# Side-chain replacements in a minibinder against an SRPBCC family protein

The target was an SRPBCC family protein from Myxococcota.

Target sequence: MPALALATSELVRAANADFPAATTEVAATLPVRAHVAYEIFADTGETPRWLSVIQAAHVLERGVDGRPSRVSFRAAFERATIGYVLHYQYRPEELTVMWESSRAGSIRIDGEARFQPLSHRACLMTYRLTLELPVSGDWVERHYDGHAASAVVGDFREHLRRCL

Starting binder sequence: QDPIFVRHTLRYKGYTVTLNLKLTDGSTNLDEQKAKFEAEIKQAVKETVDEDEEVKKAILDPLFAFLESFIEPLKEQKKKKKKR

Predicted starting complex, target first:
């Protein structure tokens, strides 16, 4: 028993230990006060209305606060459509939304969006996205979209501008 | 328009590479800026990473993919702006 378990652990640990990880952090001023930006962003099932790469979103579960706690997304890239599920947590007293990918998914992602007051008509958005990158060159060439975090913030800011 | 600030960090085998970028409407010569930045990244990895070429490639490839995906949409926006 121990020798078989040890051999299996060594192989799995070696295969999983050396994935590169990328973190993208984005900061931008939004033309609305922080609470308004938070409320719009926290309506995560509505993301396809403003984020151009998201074709569809489906709220799978809601928490006791009525906020989406699990959301299925379908994203379009030039060569592929990718589906994934995010688990959301909300801290409204900190104007913060957090998410992480499903453990069953092939892509491991986590992230955070925070909105900090600047004035009665502006806030600072900070957005972080961390993902593990497979070492396989095919996956990186086909699917890695390193600008995704800045595109999210850019699309969100443009959406807010249109709402004014 | 107000700028967007981006910090991109790649971690692998104890190495950390951080890129600091600023998005503005007024950026010119995006191809030259990209080529210069890629050369700087490549040189920094060459000087700092004491590993075989497979490890250097595993660090460089995601960074170059990030830069490509980051810059190409800006070139598309700039083309649309020039047409208008």
């Amino acid at each position: 028993m121990p020798a078989l378990a040890l051999a299996t652990s060594e192989l799995v640990r070696a295969a999983n230990a050396d994935f590169p990880a990328a973190t993208t952090e984005v900061a931008a001023t939004l033309p609305v006060r922080a609470h308004v930006a938070y409320e719009i962003f926290a309506d995560t099932g509505e993301t396809p209305r403003w984020l151009s790469v998201i074709q569809a979103a489906h709220v799978l579960e809601r928490g006791v606060d009525g906020r989406p706690s699990r959301v299925s997304f379908r994203a379009a890239f030039e060569r592929a459509t990718i589906g994934y599920v995010l688990h959301y947590q909300y801290r409204p007293e900190e104007l913060t939304v957090m998410w992480e990918s499903s453990r069953a998914g092939s892509i491991r992602i986590d992230g955070e969006a925070r909105f900090q007051p600047l004035s009665h008509r502006a806030c600072l958005m900070t957005y972080r996205l961390t993902l593990e990158l497979p070492v396989s060159g095919d996956w990186v060439e086909r699917h890695y979209d390193g600008h995704a975090a800045s595109a999210v913030v850019g699309d969100f800011r443009e959406h807010l501008r249109r709402c004014l | 328009q107000d700028p967007i600030f981006v910090r991109h960090t790649l971690r692998y085998k104890g190495y950390t590479v951080t890129l600091n970028l600023k998005l503005t409407d007024g950026s010119t010569n995006l191809d030259e800026q990209k080529a210069k930045f890629e050369a700087e990244i490549k040189q920094a990895v060459k000087e700092t990473v004491d590993e075989d070429e497979e490890v250097k490639k595993a660090i460089l490839d995601p960074l170059f993919a990030f830069l490509e995906s980051f810059i190409e949409p800006l070139k598309e926006q700039k083309k649309k702006k020039k047409k208008r």

All structures and binding effects described here were computed and would need experimental confirmation.

## The binder's first strand and nearby positions

T9Y/L23Q was predicted to bind the target about as well as the starting binder, which served as the working design. In the binder's first strand, Tyr9 kept the backbone hydrogen bonds of Thr9 to target Thr23 and added side-chain packing against it. Position 23, in the second strand, remained marginal to the interface. The binder moved, gaining some contacts and losing others, and neither replacement was retained.

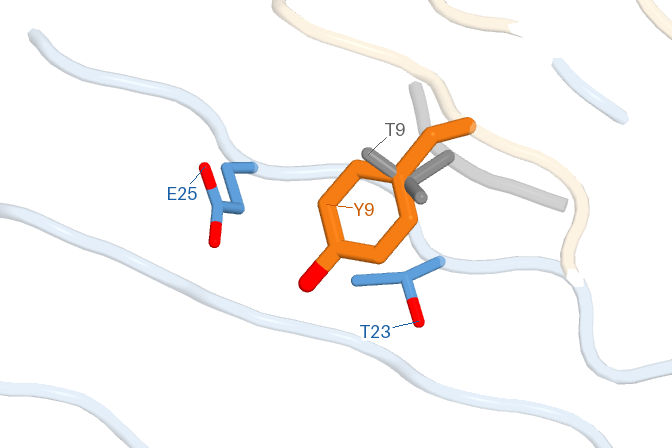
T9Y near target Thr23 and Glu25, with the old binder superposed on the new pose; in close-ups, old side chains are gray, new ones orange and target residues blue. Dashes in these pictures mark polar contacts in a single prediction; the description keeps to bonds found in a majority of the models.

With V6S/L10E, the complex was expected to be far less stable. Binder Val6 and Leu10 had rested against target Val26 and Ala22, respectively, and the variant could not be placed on the target with confidence. Polar or charged groups probably suited these nonpolar contacts poorly, although the two effects could not be separated.

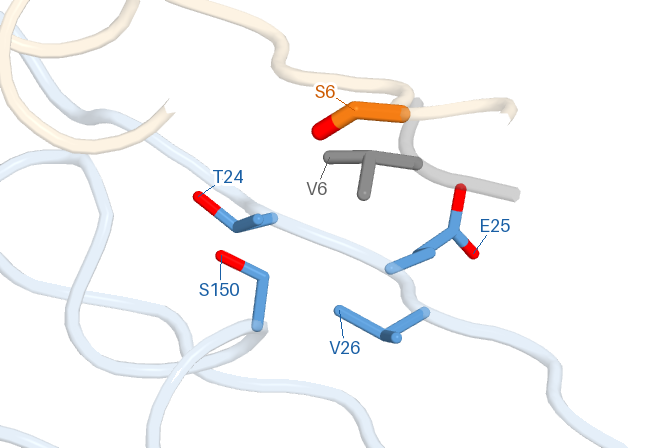
V6S near target Thr24, Glu25, Val26 and Ser150, with the variant superposed on the earlier design's pose.

Predicted binding by the I4R variant trailed far behind that of the working design. Binder Ile4 had lain against target Ala28 and Arg157, whereas Arg4 only grazed Ala27. The binder was displaced, and its Asp2 lost a backbone hydrogen bond to Arg157. Loss of hydrophobic packing, perhaps compounded by repulsion between the arginines, was a plausible cause.

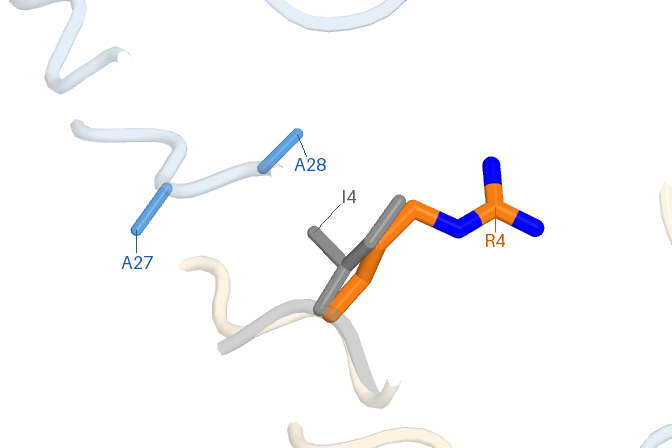
I4R near target Ala27 and Ala28, with the old binder superposed on the new pose.

When L10H was tried, modelled binding dropped. The more polar histidine gave up the leucine's contact with target Ala22 and only brushed Ala21. In the altered pose, binder Tyr12 left target Asp18 and Phe19, and binder Pro62 left target Leu133. New backbone pairing by binder Gly14 and Thr16 apparently did not compensate.

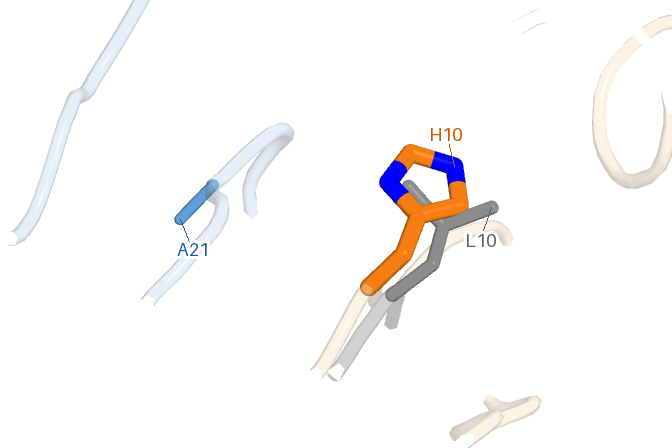
L10H near target Ala21, with the old binder superposed on the new pose.

## The second helix and the start of the first strand

F66L was a large predicted setback. Phe66, in the binder's second helix, had lain against Gly146 in a target loop, while Leu66 made only a glancing contact with Tyr144. The binder shifted, again losing the contacts of its Tyr12 with Asp18 and Phe19 and its Pro62 with Leu133. Glycine leaves the backbone exposed, and a flat ring may have covered that surface better than a branched side chain.

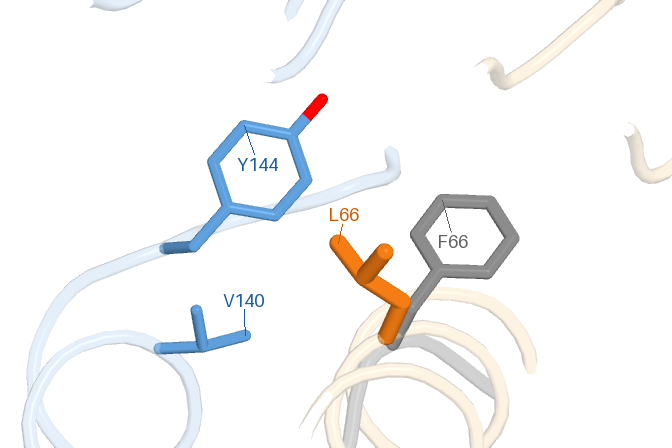
F66L near target Val140 and Tyr144, with the old binder superposed on the new pose.

The I4Q interface was predicted to be weaker than that of the working design. Binder Gln4 formed a hydrogen bond to target Thr29 and paired with the backbone of Ala27, but the isoleucine's packing against Ala28 and Arg157 disappeared as the binder moved. The loss was smaller than with arginine, yet it too suggested a preference for a nonpolar side chain.

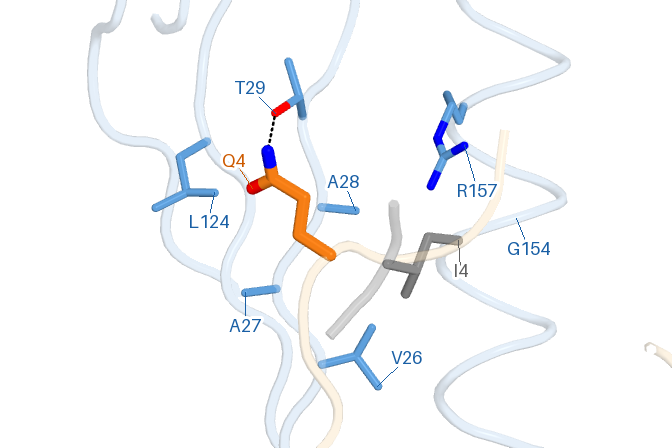
I4Q among target Val26, Ala27, Ala28, Thr29 and Arg157.

F5Y/S69G made no appreciable difference to predicted binding. Binder position 5 paired with target Ala27 through its backbone, which tyrosine did as readily as phenylalanine. Binder Ser69 had touched target Asp145 and hydrogen-bonded to the backbone of Gly146 and His147, whereas Gly69 scarcely reached His147. The contacts did not explain why this loss was tolerated, and the pair was set aside.

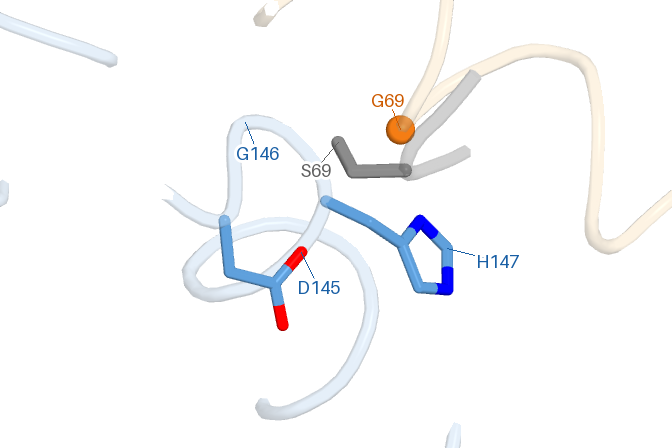
S69G beside target Asp145, Gly146 and His147.

Once the binder acquired P73Y, the complex was predicted to be more stable. Pro73, in the second helix, had contacted only target His147, while the tyrosine extended along the target helix to Ser150 and Ala151. The binder resettled, bringing its Tyr15 against target Leu11 and losing the hydrogen bond from its His8 to target Tyr144. Wider coverage by the ring probably helped, and removing a proline may also have favored the binder's helix. This variant became the working design.

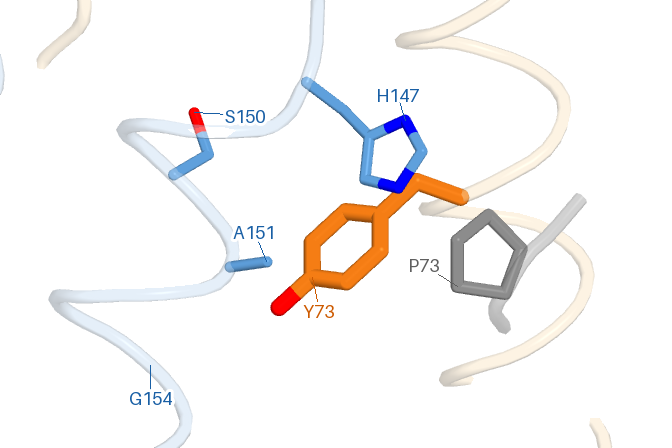
P73Y with target His147, Ser150, Ala151 and Gly154.

## The chain ends and the strands

Computed binding by D2E/T16L resembled that of the working design. Binder Glu2 preserved the backbone hydrogen bond from Asp2 to target Arg157. In the second strand, Thr16 had hardly reached target Glu10 and Leu11, whereas Leu16 paired with the backbone of Val12 and lay against Val12 and Ala14. The added contacts brought no evident benefit, and the pair was not kept.

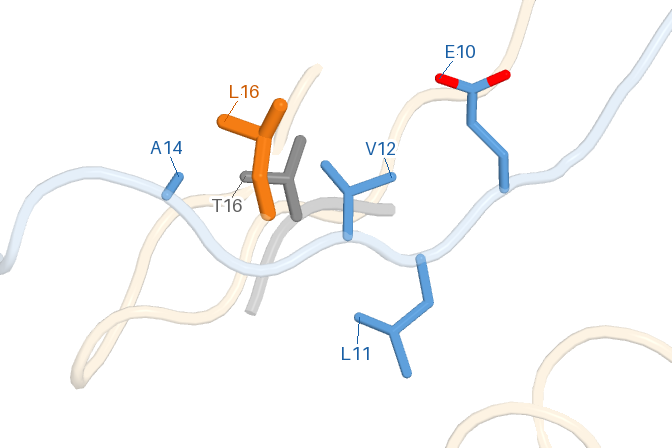
T16L near target Glu10, Leu11, Val12 and Ala14.

With K80R, modelled binding held steady. Neither lysine nor arginine at this position, late in the binder's second helix, made a persistent contact with the target. Exchanging one positive side chain for another away from the interface offered little to gain, and Lys80 stayed.

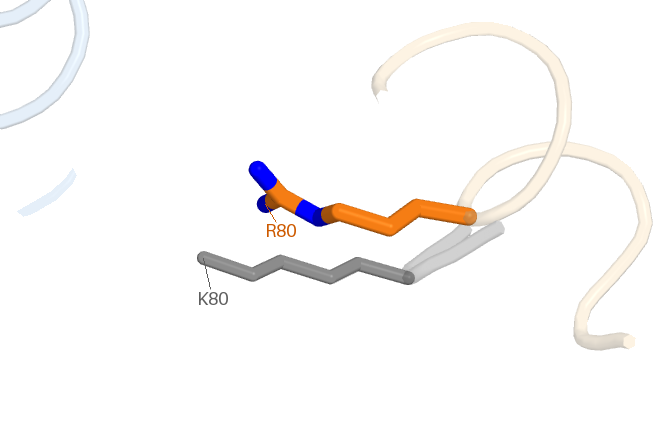
K80R, with no target residue close enough to be drawn.

I4L was a neutral change in the predictions. In the working design, binder Ile4 lay against target Arg157, while Leu4 instead paired with the backbone of Ala27. The backbone hydrogen bond to Arg157 passed from binder Asp2 to Gln1, and binder Pro3 met target Val26. Unlike arginine and glutamine, leucine preserved the hydrophobic character of the position, which may explain its tolerance. Ile4 was kept.

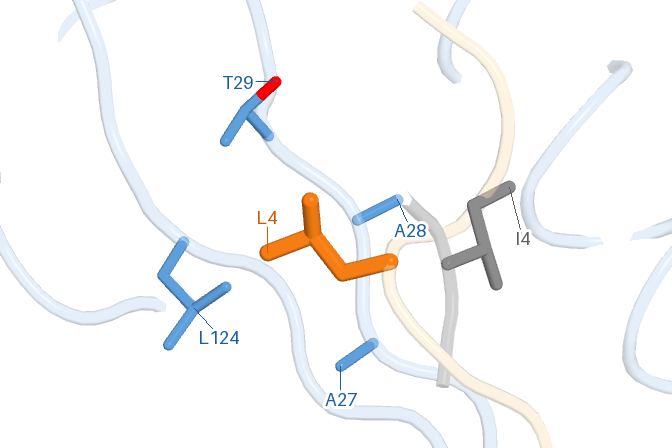
I4L near target Ala27, Ala28, Thr29 and Leu124, with the old binder superposed on the new pose.

## The helical face and the backbone pairing

The A58E/A65P interface was predicted to be weaker than that of the working design. In the binder's second helix, Ala58 had grazed target Pro20, and Glu58 found no lasting partner. Ala65 had been at the edge of contact with target Val140 and Tyr144, and Pro65 settled against Val140. Proline lacks the amide hydrogen needed within a helix and may have strained it, but neither replacement was examined alone.

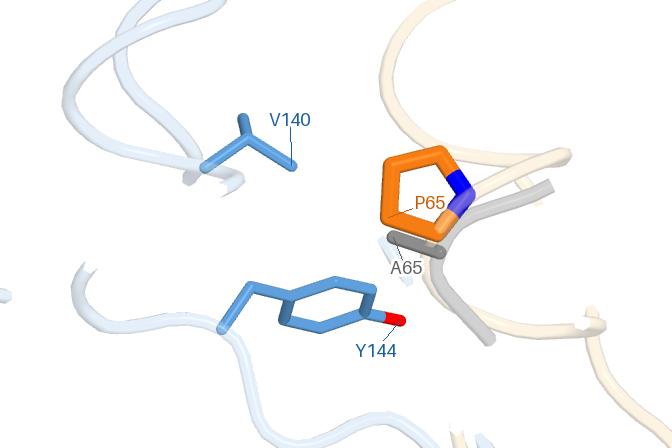
A65P near target Val140 and Tyr144.

F5L left predicted binding essentially unchanged. Binder Leu5 maintained the backbone pairing with target Ala27, although binder Tyr15 lost contact with target Leu11. Position 5 thus appeared to contribute through its main chain, with no need for an aromatic ring. The replacement was not carried forward.

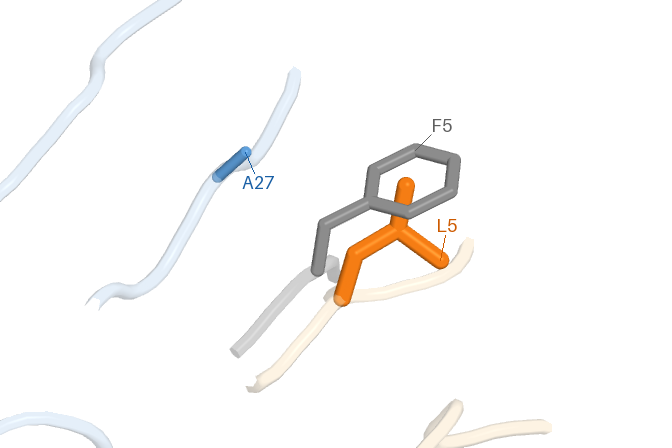
F5L opposite target Ala27.

With F5Y/F70L, the complex was expected to be more stable. Binder Tyr5 retained the backbone bonds to target Ala27. In the second helix, Phe70 had only skimmed target His147 and Ser150, whereas Leu70 sat against His147. Binder Ala65 also closed on target Tyr144, although binder Glu72 came near the like-charged target Glu78. A closer fit of the helix was a plausible explanation, but neither replacement was isolated. Both entered the working design.

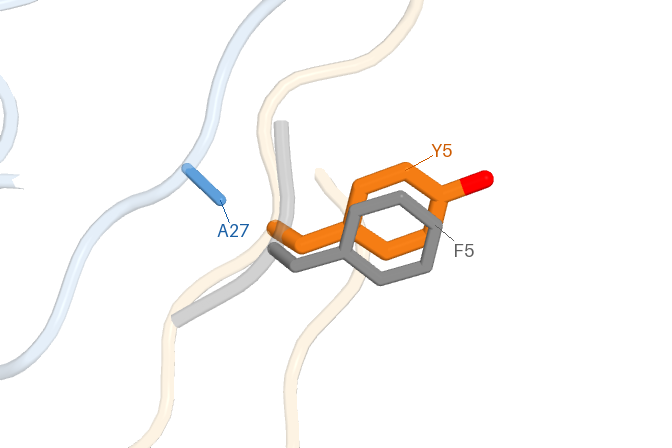
F5Y opposite target Ala27.

## The strand and helix contacts with target loops

Predicted binding by R11Q/K80R was similar to that of the working design. Binder Gln11 paired with the backbone of target Ala21 as Arg11 had, and position 80 remained out of contact. The binder shifted, adding backbone bonds from its Lys13, Gly14 and Thr16 to the target loop spanning Val12 to Ala17, while its Gln1 left target Arg161. The extended pairing gave no net advantage, and the pair was not adopted.

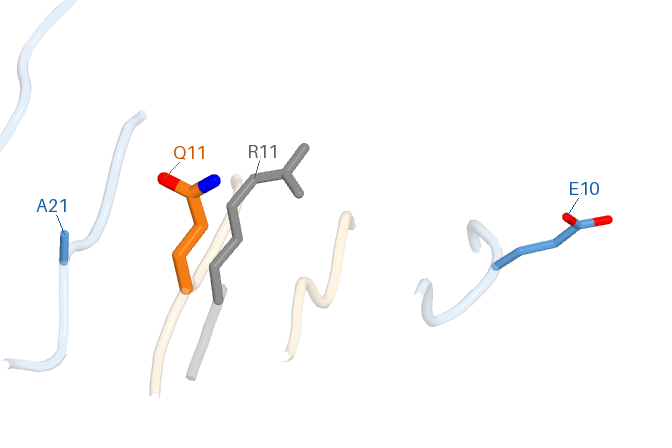
R11Q near target Glu10 and Ala21.

When S69G was tried alone, modelled binding stayed level. Glycine gave up the hydrogen bonds of binder Ser69 to target Asp145, Gly146 and His147. After the binder moved, however, its Ile4 reached target Ala28, its Phe66 reached His147 and its Tyr73 bonded to the backbone of Asp155. The Glu72 approach to target Glu78 also disappeared. These adjustments may have offset the loss, and Ser69 remained.

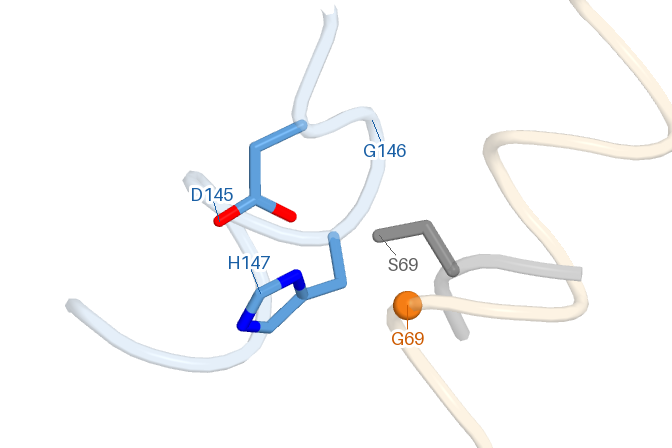
S69G beside target Asp145, Gly146 and His147.

I4L/P62I was computed to be neutral. Binder Leu4 added target Val26 and Ser150 to the existing Arg157 contact. Binder Ile62 kept the proline's contact with target Leu133 and also reached Pro20, Val140 and Tyr144. In the shifted pose, however, binder Ala65 left Tyr144, Gln1 left Arg161, and His8 exchanged target Thr24 for Tyr144 as its hydrogen-bond partner. Gains and losses seemed to balance, and the working design stood.

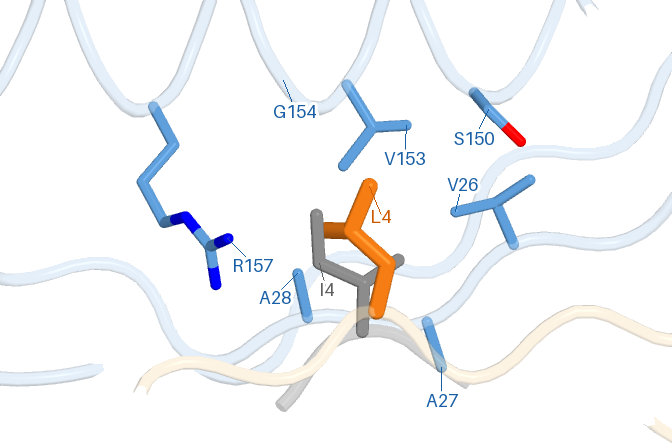
I4L among target Val26, Ala27, Ala28, Ser150 and Arg157.

The I4L/F66M interface was predicted to be weaker than that of the working design. Binder Leu4 contacted target Val26 and Arg157, and Met66 still lay against Gly146. As the binder moved, its Ala65 lost target Tyr144 and its Tyr73 gained Ser150. Because I4L had been tolerated before and F66L had not, loss of the ring was the likelier cause, although F66M was not examined alone.

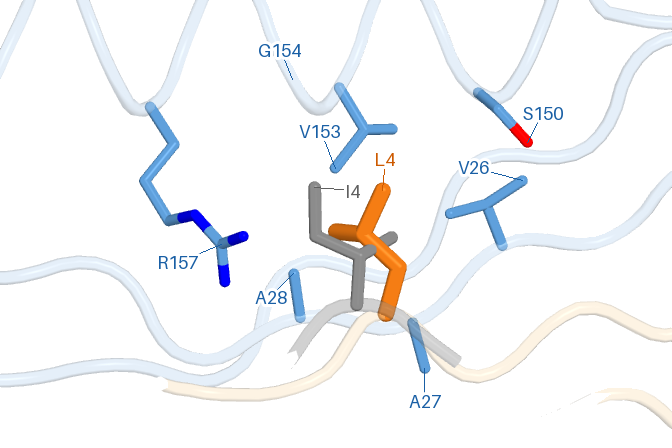
I4L, from the I4L/F66M variant, among target Val26, Ala27, Ala28, Ser150 and Arg157.

## The resulting interface

The best design overall carried F5Y/F70L/P73Y. It had a confidently modelled interface and was predicted to bind better than the starting binder.

Final binder sequence: QDPIYVRHTLRYKGYTVTLNLKLTDGSTNLDEQKAKFEAEIKQAVKETVDEDEEVKKAILDPLFAFLESLIEYLKEQKKKKKKR

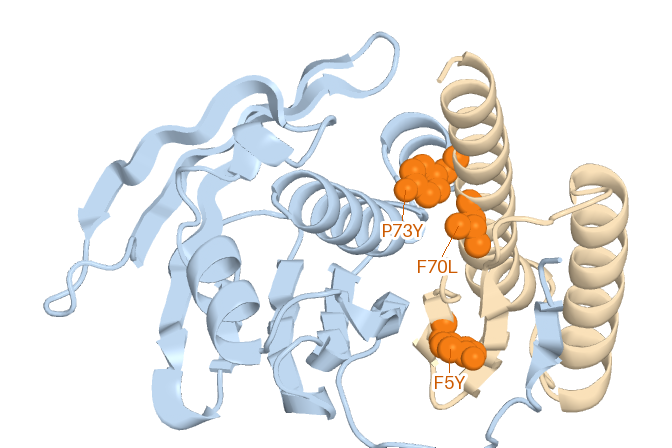
The whole final complex, with the target in pale blue, the binder in pale orange and side chains that differ from the start as orange spheres.

The predictions favored a binder that paired strands with the target and laid a helix alongside. Binder positions 5, 7, 9 and 11 bonded to the backbone of target Ala27, Glu25, Thr23 and Ala21, and the replacements tried at 5, 9 and 11 were tolerated. Binder Thr18 and Asn20 added pairing with target Ala7 and Ala5. Within the first strand, nonpolar side chains were preferred: isoleucine or leucine at position 4 near Arg157, leucine at 10 against Ala22 and, on the evidence of a double replacement only, valine at 6 against Val26.

On the binder's second helix, the predictions favored phenylalanine at 66 over target Gly146 and tyrosine at 73 against His147 and Ala151. Leucine at 70, also against His147, was favored in combination with Tyr5. The hydrogen bonds of Ser69 appeared dispensable, and extra contacts at 9, 16 or 62 brought no gain in the pairs tried. The changes to avoid, according to the predictions, were polar or charged residues at 4 and 10, loss of the ring at 66, and the combination of glutamate at 58 with proline at 65.